Substitutions in a minibinder against MecI

The target is the methicillin resistance regulatory protein MecI from Planctomycetota.

Target sequence: MTRKTNNRVELTKCEAEVMEVVWDRQCVTVNDVVDSIDRNLAYTTVLTTMRILEDKGIVARGEKIGRALTYTAKVSRDQVRAGMLRALTDQLFGGSARSLVLSLIQSEAVSIDDIEAVKHAAAQLDDGQRGL

Starting binder sequence: SFQADLDEAAREAGLTGDGDRLGNLAYFVIKTTYEDLAAAVRRTARRRARRTSSGRTRRRIARQARTLESLIGRLLIKIFRHLMKPIRAQ

Folding the sequences together gives this model.
Amino acid sequence: MTRKTNNRVELTKCEAEVMEVVWDRQCVTVNDVVDSIDRNLAYTTVLTTMRILEDKGIVARGEKIGRALTYTAKVSRDQVRAGMLRALTDQLFGGSARSLVLSLIQSEAVSIDDIEAVKHAAAQLDDGQRGL
Amino acid sequence: SFQADLDEAAREAGLTGDGDRLGNLAYFVIKTTYEDLAAAVRRTARRRARRTSSGRTRRRIARQARTLESLIGRLLIKIFRHLMKPIRAQ
């Protein structure tokens, strides 16, 4: 039985760039990724990154298209984000979500006015859903 | 735009290449959270725009969606800057 740990889903910058293509296109070859990433990454760099992602269980090989291997995501963007947030919380706040929340409140980096503005704008957009 | 503002905030916080692990984690979390929330806002706006034949009402819905996306983006950039403080203070 494979036991999942929350901290195993953490991407490097290059891995994240590759995964954004995989999530967006859902089924890709290495060349698809090379062609999609704005910066000029070598084919061998993307191939190596894809193999690392496969070894981490983040992507799986799919059916071939011609002679080219395809890759699909085994984990969602949401799962990866949760794991990376967990890694931040562990490193910066001792794994305590309470400490993270307390830090936001005490710092005044985010004010009540900020939250109320978002709430009011969301309510305005939602207003058209009333039946009558 | 949000992406331009996030990249400026990252530059101001000293976020550089692959070697800045914690900074890159914070950047990824904030960026993907905005993208998902903005997509949800746009889906809601499109659904409502289809329920009206009024061009004026469609334009109002579009403005409301842009306002909400902007407010969400500004909030997330404030949170990003807050997260970068302890990362830089190491």
């Amino acid at each position: 039985m494979t036991r999942k740990t929350n901290n195993r889903v953490e991407l490097t910058k290059c891995e994240a760039e590759v995964m954004e293509v995989v999530w967006d296109r859902q089924c890709v070859t290495v060349n698809d990724v090379v062609d999609s990433i704005d910066r000029n990454l070598a084919y061998t760099t993307v191939l190596t990154t894809m193999r690392i992602l496969e070894d981490k269980g983040i992507v799986a090989r799919g059916e071939k298209i011609g002679r080219a291997l395809t890759y699909t995501a085994k984990v969602s963007r949401d799962q990866v984000r949760a794991g990376m947030l967990r890694a931040l919380t562990d490193q910066l706040f001792g794994g305590s979500a309470r400490s993270l929340v307390l830090s936001l409140i005490q710092s005044e980096a985010v004010s009540i006015d900020d939250i109320e503005a978002v709430k009011h704008a969301a309510a305005q957009l939602d207003d058209g859903q009333r039946g009558l | 735009s949000f992406q331009a503002d996030l990249d400026e905030a990252a530059r101001e916080a000293g976020l550089t290449g692959d070697g800045d692990r914690l900074g890159n984690l914070a950047y990824f979390v904030i960026k993907t959270t905005y993208e998902d929330l903005a997509a949800a806002v746009r889906r809601t706006a499109r659904r409502r725009a289809r329920r009206t034949s009024s061009g004026r009402t469609r334009r109002r819905i579009a403005r409301q969606a842009r306002t909400l996306e902007s407010l969400i983006g500004r909030l997330l950039i404030k949170i990003f800057r807050h997260l970068m403080k302890p990362i830089r203070a190491q």

All structures and outcomes here are computed predictions, with no affinity measurements behind them.

The first step, Gly23→Ala in the binder's second helix, ranks higher than the start and is kept. Neither residue makes a lasting contact with the target. Nearby, however, binder Asn24 gains a hydrogen bond to the backbone of target Leu11 and settles against target Lys13, while binder Leu25 reaches target Ala87. Alanine favors a helix more than glycine does, so it may help by steadying its neighbors.

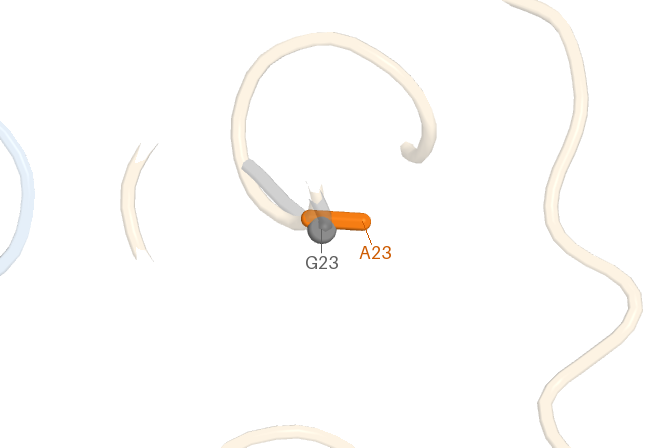
Gly23→Ala, with no target residue near enough to draw; close-ups show the old side chain in gray, the new one in orange and target residues in blue. Here and below, any dashes link polar atoms that lie close in one sampled model; the text follows the consensus of the predictions, so the two can differ.

Ile79→Phe, in the third helix, ranks lower than the best design so far and is dropped. Isoleucine rests against target Leu104 and Val110. The ring keeps Leu104 but trades Val110 for target Leu100, and binder Gln90 loses its hydrogen bond to target Gln91. This hydrophobic patch seems to fit the smaller, branched side chain better.

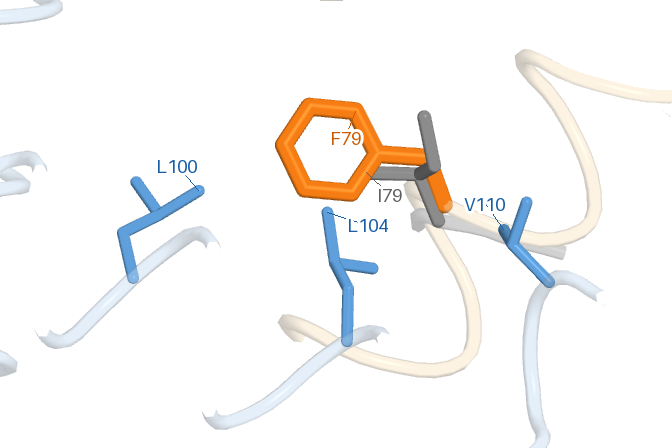
Ile79→Phe with target Leu100, Leu104 and Val110.

With Asn24→His + Val41→Ile, both in the second helix, the design ranks higher, and both substitutions carry forward. Histidine keeps the hydrogen bond to the backbone of target Leu11, adds bonds to the backbone of Thr12 and Lys13, and lies against target Thr12, Lys13 and Met84. Binder position 41 only grazes target Leu125 before and after. Elsewhere, binder Ile72 meets target Val118 and binder Phe28 leaves target Leu11. The contacts suggest histidine as the contributor, but the pair cannot be separated.

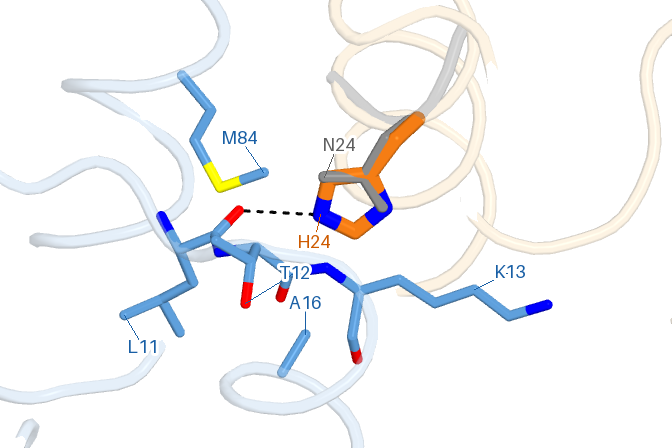
Asn24→His with target Leu11, Thr12, Lys13, Ala16 and Met84.

Ala26→Leu, in the second helix, leaves the ranking about the same, so alanine stays. Either side chain touches target Leu88. Binder Leu83 gains contact with target Leu104 while binder His24 loses target Met84, and the added bulk itself finds no new partner.

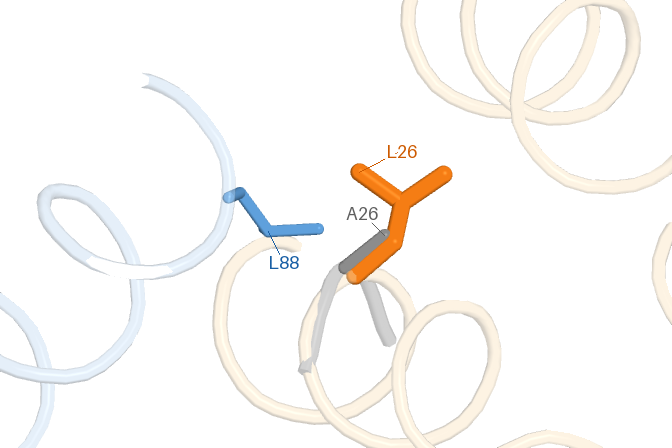
Ala26→Leu beside target Leu88.

Leu75→Ala, in the third helix, ranks far lower and is discarded. Leucine sits against target Val110, whereas the alanine variant cannot be placed reliably on the target. Shortening the side chain probably removes hydrophobic support that this helix needs.

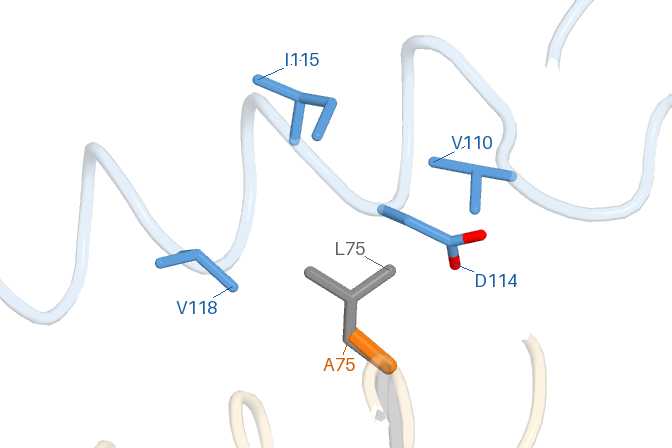
Leu75→Ala laid onto the earlier design's pose, with target Val110, Asp114, Ile115 and Val118.

The next step, Arg21→Ile near the start of the second helix, ranks far lower and is not kept. Arginine lies along target Glu10 and forms a salt bridge with it. Isoleucine cannot pair with that charge, which is a plausible cause, though the variant's position is too uncertain to read new contacts from.

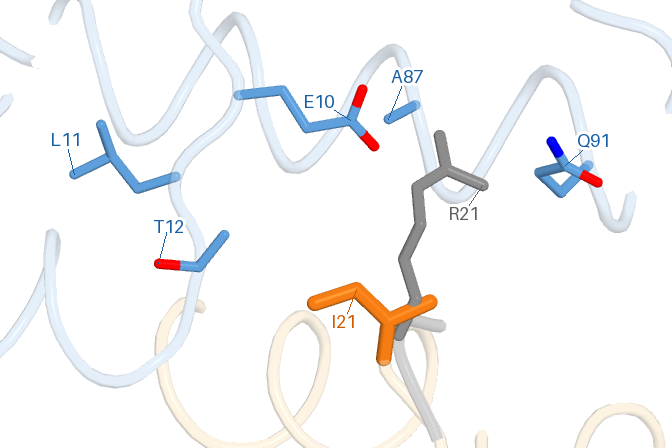
Arg21→Ile with target Glu10, Leu11, Thr12, Ala87 and Gln91.

Val29→Tyr + Lys31→Tyr, in the second helix, ranks far lower, and neither is retained. Valine nestles among target Arg81, Met84 and Leu85, while lysine only brushes target Glu20. No dependable model of the complex emerges with the tyrosines. A large ring may crowd the space valine fills, but the change at binder position 31 could also contribute.

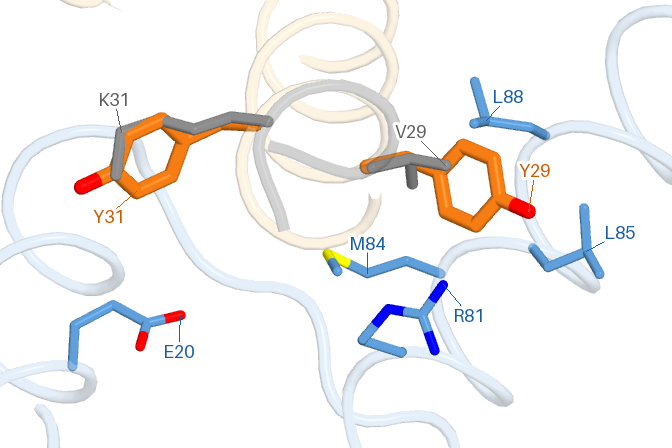
Val29→Tyr + Lys31→Tyr with target Glu20, Arg81, Met84, Leu85 and Leu88.

Pro86→Ile, late in the third helix, ranks higher and becomes the best design so far. Proline touches target Leu92, and isoleucine reaches both Leu92 and Phe93. Target Gln91 also changes hydrogen-bond partner, from binder Gln90 to binder Asp18. The gain may come from covering more hydrophobic surface, from restoring the backbone amide hydrogen that proline lacks, or from both.

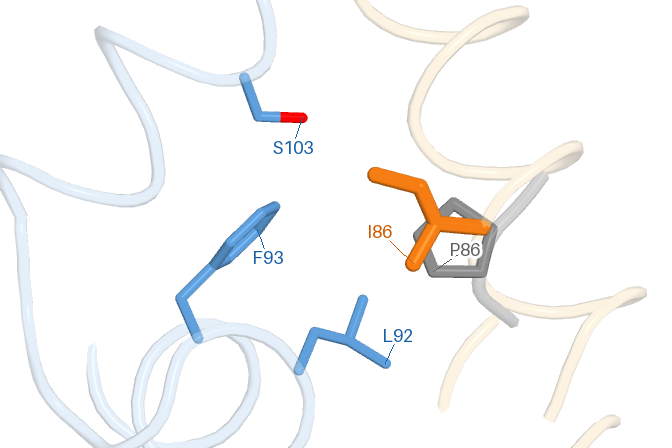
Pro86→Ile with target Leu92, Phe93 and Ser103.

Combining Leu22→Tyr + Val29→Glu in the second helix gives a design that ranks far lower and is set aside. Leucine had met target Leu88 and Gln91, and valine target Arg81, Met84 and Leu85; the variant has no trustworthy placement. Glutamate would bring a charge beside nonpolar side chains, and tyrosine may be too bulky. Both substitutions tried at binder position 29 come with a second change, so a need for valine is only suggested.

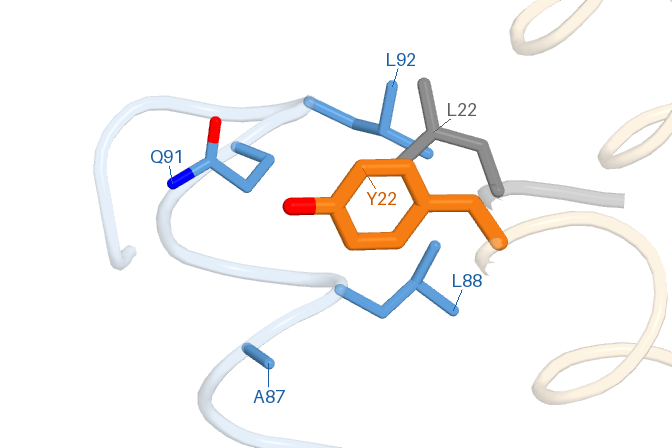
Leu22→Tyr with target Ala87, Leu88, Gln91 and Leu92.

Arg21→Asn ranks far lower, and arginine stays. The salt bridge to target Glu10 disappears, leaving asparagine in faint contact with target Thr12. A set of neighboring polar links goes too: binder Asp18 to target Gln91, binder Asp20 to target Lys13, and binder His24 to the backbone of target Leu11. New contacts from binder Val29 to target Leu88 and binder Lys31 to target Glu20 do not make up the difference.

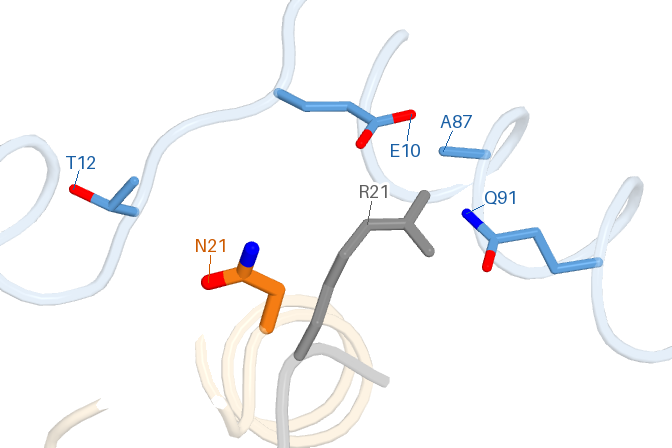
Arg21→Asn with target Glu10, Thr12, Ala87 and Gln91.

Arg21→Gly ranks far lower and is dropped. Glycine holds no stable contact, the same polar links break, and binder Lys31 again pairs with target Glu20. Since hydrophobic, neutral polar and minimal residues all fare badly here, the likely requirement is a long, positive side chain that reaches target Glu10.

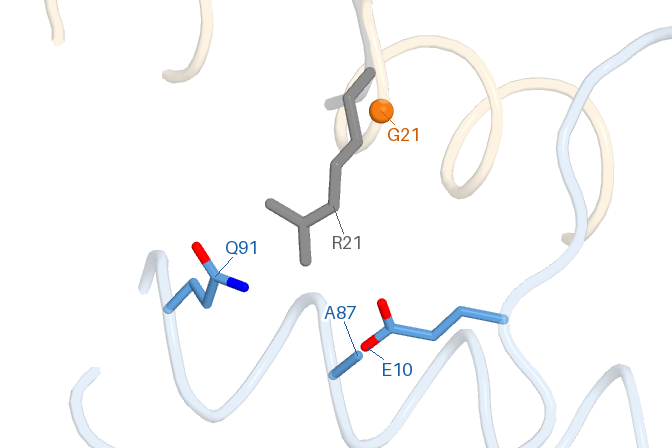
Arg21→Gly with target Glu10, Ala87 and Gln91.

After Asp18→Glu, at the start of the second helix, the design ranks about level with the best so far, and aspartate is retained. Both acids form a hydrogen bond with target Gln91, and nothing else shifts. This contact appears to tolerate either length.

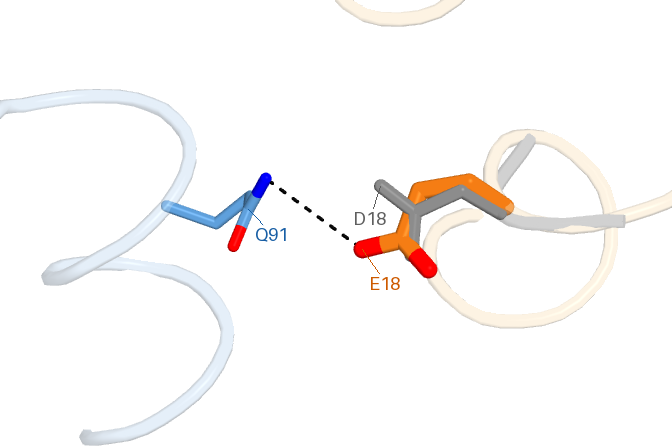
Asp18→Glu beside target Gln91.

Glu35→Arg, farther along that helix, makes little difference to the ranking and is not adopted. Glutamate forms a salt bridge with target Arg77 but sits near the like charge of target Glu20. Arginine pairs with target Asp24 instead, but lies against the positive Arg77. Binder Thr32 also loses its hydrogen bond to target Arg81, and binder Asp36 its bridge to target Arg77. On this surface of mixed charge, either sign seems to bring offsetting attraction and repulsion.

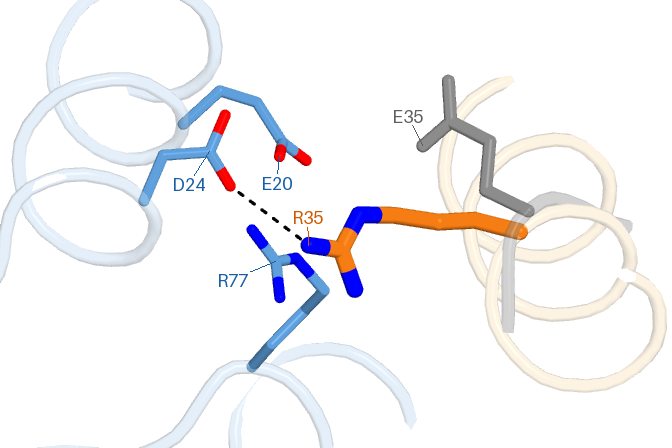
Glu35→Arg with target Glu20, Asp24 and Arg77.

Phe28→Gln, in the second helix, ranks far lower and is discarded. The ring fits among target Ala16, Trp23, Val80, Arg81 and Met84, spanning stretches far apart in the target's sequence. Glutamine keeps only Ala16 and Met84, and the polar links from binder Asp18, Asp20 and His24 are lost again. A flexible amide probably fills this largely hydrophobic pocket poorly.

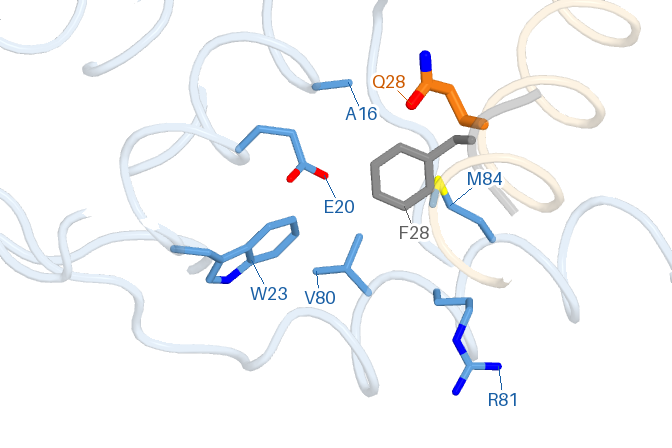
Phe28→Gln with target Ala16, Glu20, Trp23, Val80, Arg81 and Met84.

With Thr33→Tyr in the second helix, the design ranks lower, so threonine remains. Threonine hardly reaches target Arg81, while tyrosine leans fully against it. However, binder Asp18 and Asp20 lose their links to target Gln91 and Lys13, and binder Leu22 comes off target Leu88. Accommodating the ring may shift the helix at the expense of contacts near its start.

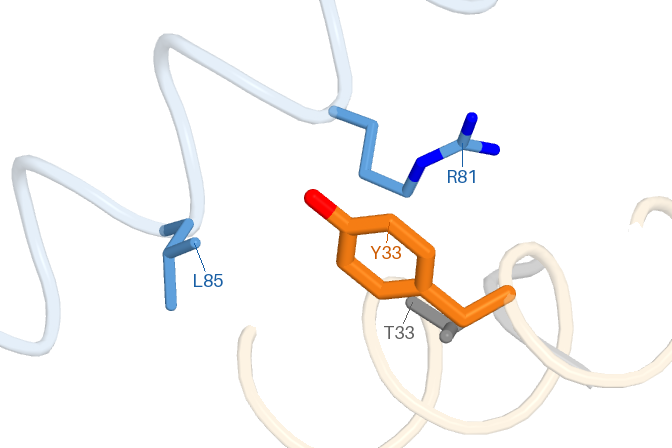
Thr33→Tyr with target Arg81 and Leu85.

Leu25→Gln, in the same helix, ranks lower and is not carried forward. Leucine contacts target Glu10, Met84, Ala87 and Leu88. Glutamine keeps Met84 and Leu88 and forms a hydrogen bond with Glu10, but gives up Ala87, and the polar links from binder Asp18, Asp20 and His24 disappear. The new bond apparently does not repay putting an amide on a mostly nonpolar surface.

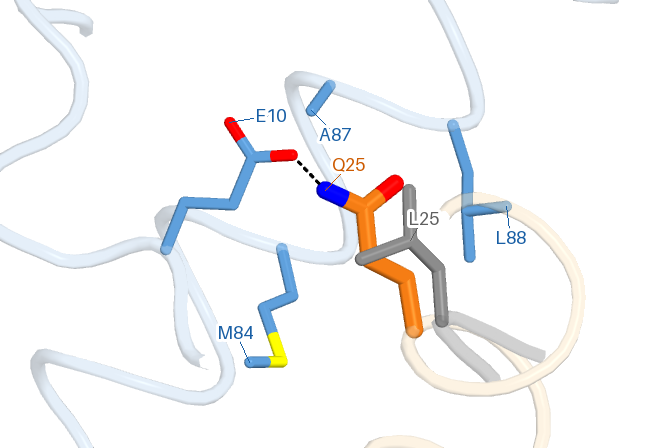
Leu25→Gln with target Glu10, Met84, Ala87 and Leu88.

Phe28→Ile + Ile41→Leu, both in the second helix, ranks far lower and is dropped. Isoleucine at binder position 28 touches target Ala16 and Met84 but misses Trp23, Val80 and Arg81, while binder position 41 still just skims target Leu125. Binder Leu68 gains target Val118, but the links from binder Asp18, Asp20 and His24 break. Although this step does not isolate either substitution, its resemblance to Phe28→Gln suggests that the pocket needs the ring's size and shape as well as hydrophobicity.

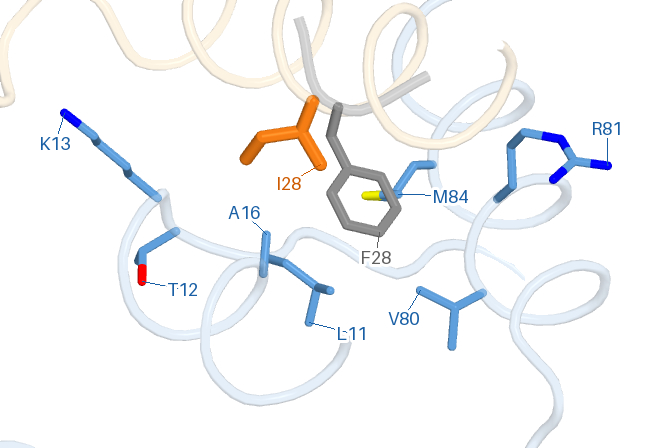
Phe28→Ile with target Leu11, Thr12, Lys13, Ala16, Val80, Arg81 and Met84.

The best design overall carries Gly23→Ala + Asn24→His + Val41→Ile + Pro86→Ile. It ranks far higher than the start, and its interface is predicted with confidence.

Final binder sequence: SFQADLDEAAREAGLTGDGDRLAHLAYFVIKTTYEDLAAAIRRTARRRARRTSSGRTRRRIARQARTLESLIGRLLIKIFRHLMKIIRAQ

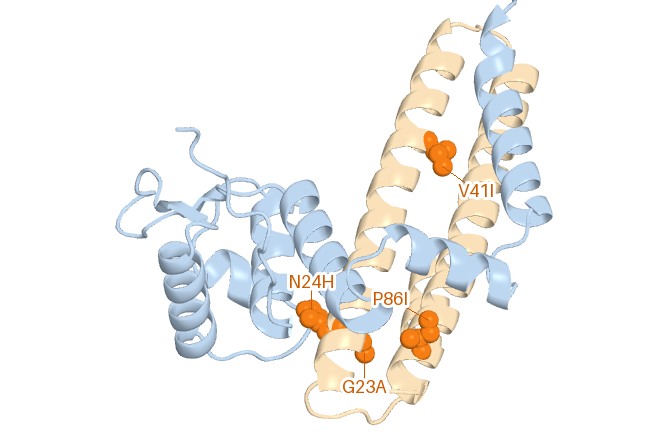
The final complex, with the target in pale blue, the binder in pale orange and side chains that differ from the start as orange spheres.

The predictions favor a binder with hydrophobic anchors on both contacting helices. On the second helix, that means an aromatic Phe28 in the pocket around target Trp23, Val80 and Met84, a nonpolar Leu25 against target Met84, Ala87 and Leu88, and probably a compact Val29. Beside these, they favor a positive Arg21 for target Glu10, a helix-forming Ala23 and, on evidence shared with Ile41, a His24 that bonds to the target backbone at Leu11. On the third helix they favor aliphatic side chains: Leu75 and Ile79 on the patch formed by target Val110 and Leu104, and Ile86 against target Leu92 and Phe93.

The same predictions argue against removing the charge at binder position 21, making 25 polar, giving up the ring at 28, shortening 75, or introducing the aromatic rings tried at 33 and 79. The substitutions tried at binder positions 18, 26 and 35 are tolerated but bring no gain. A new local contact is a poor trade in these models when it costs the polar links near the start of the second helix.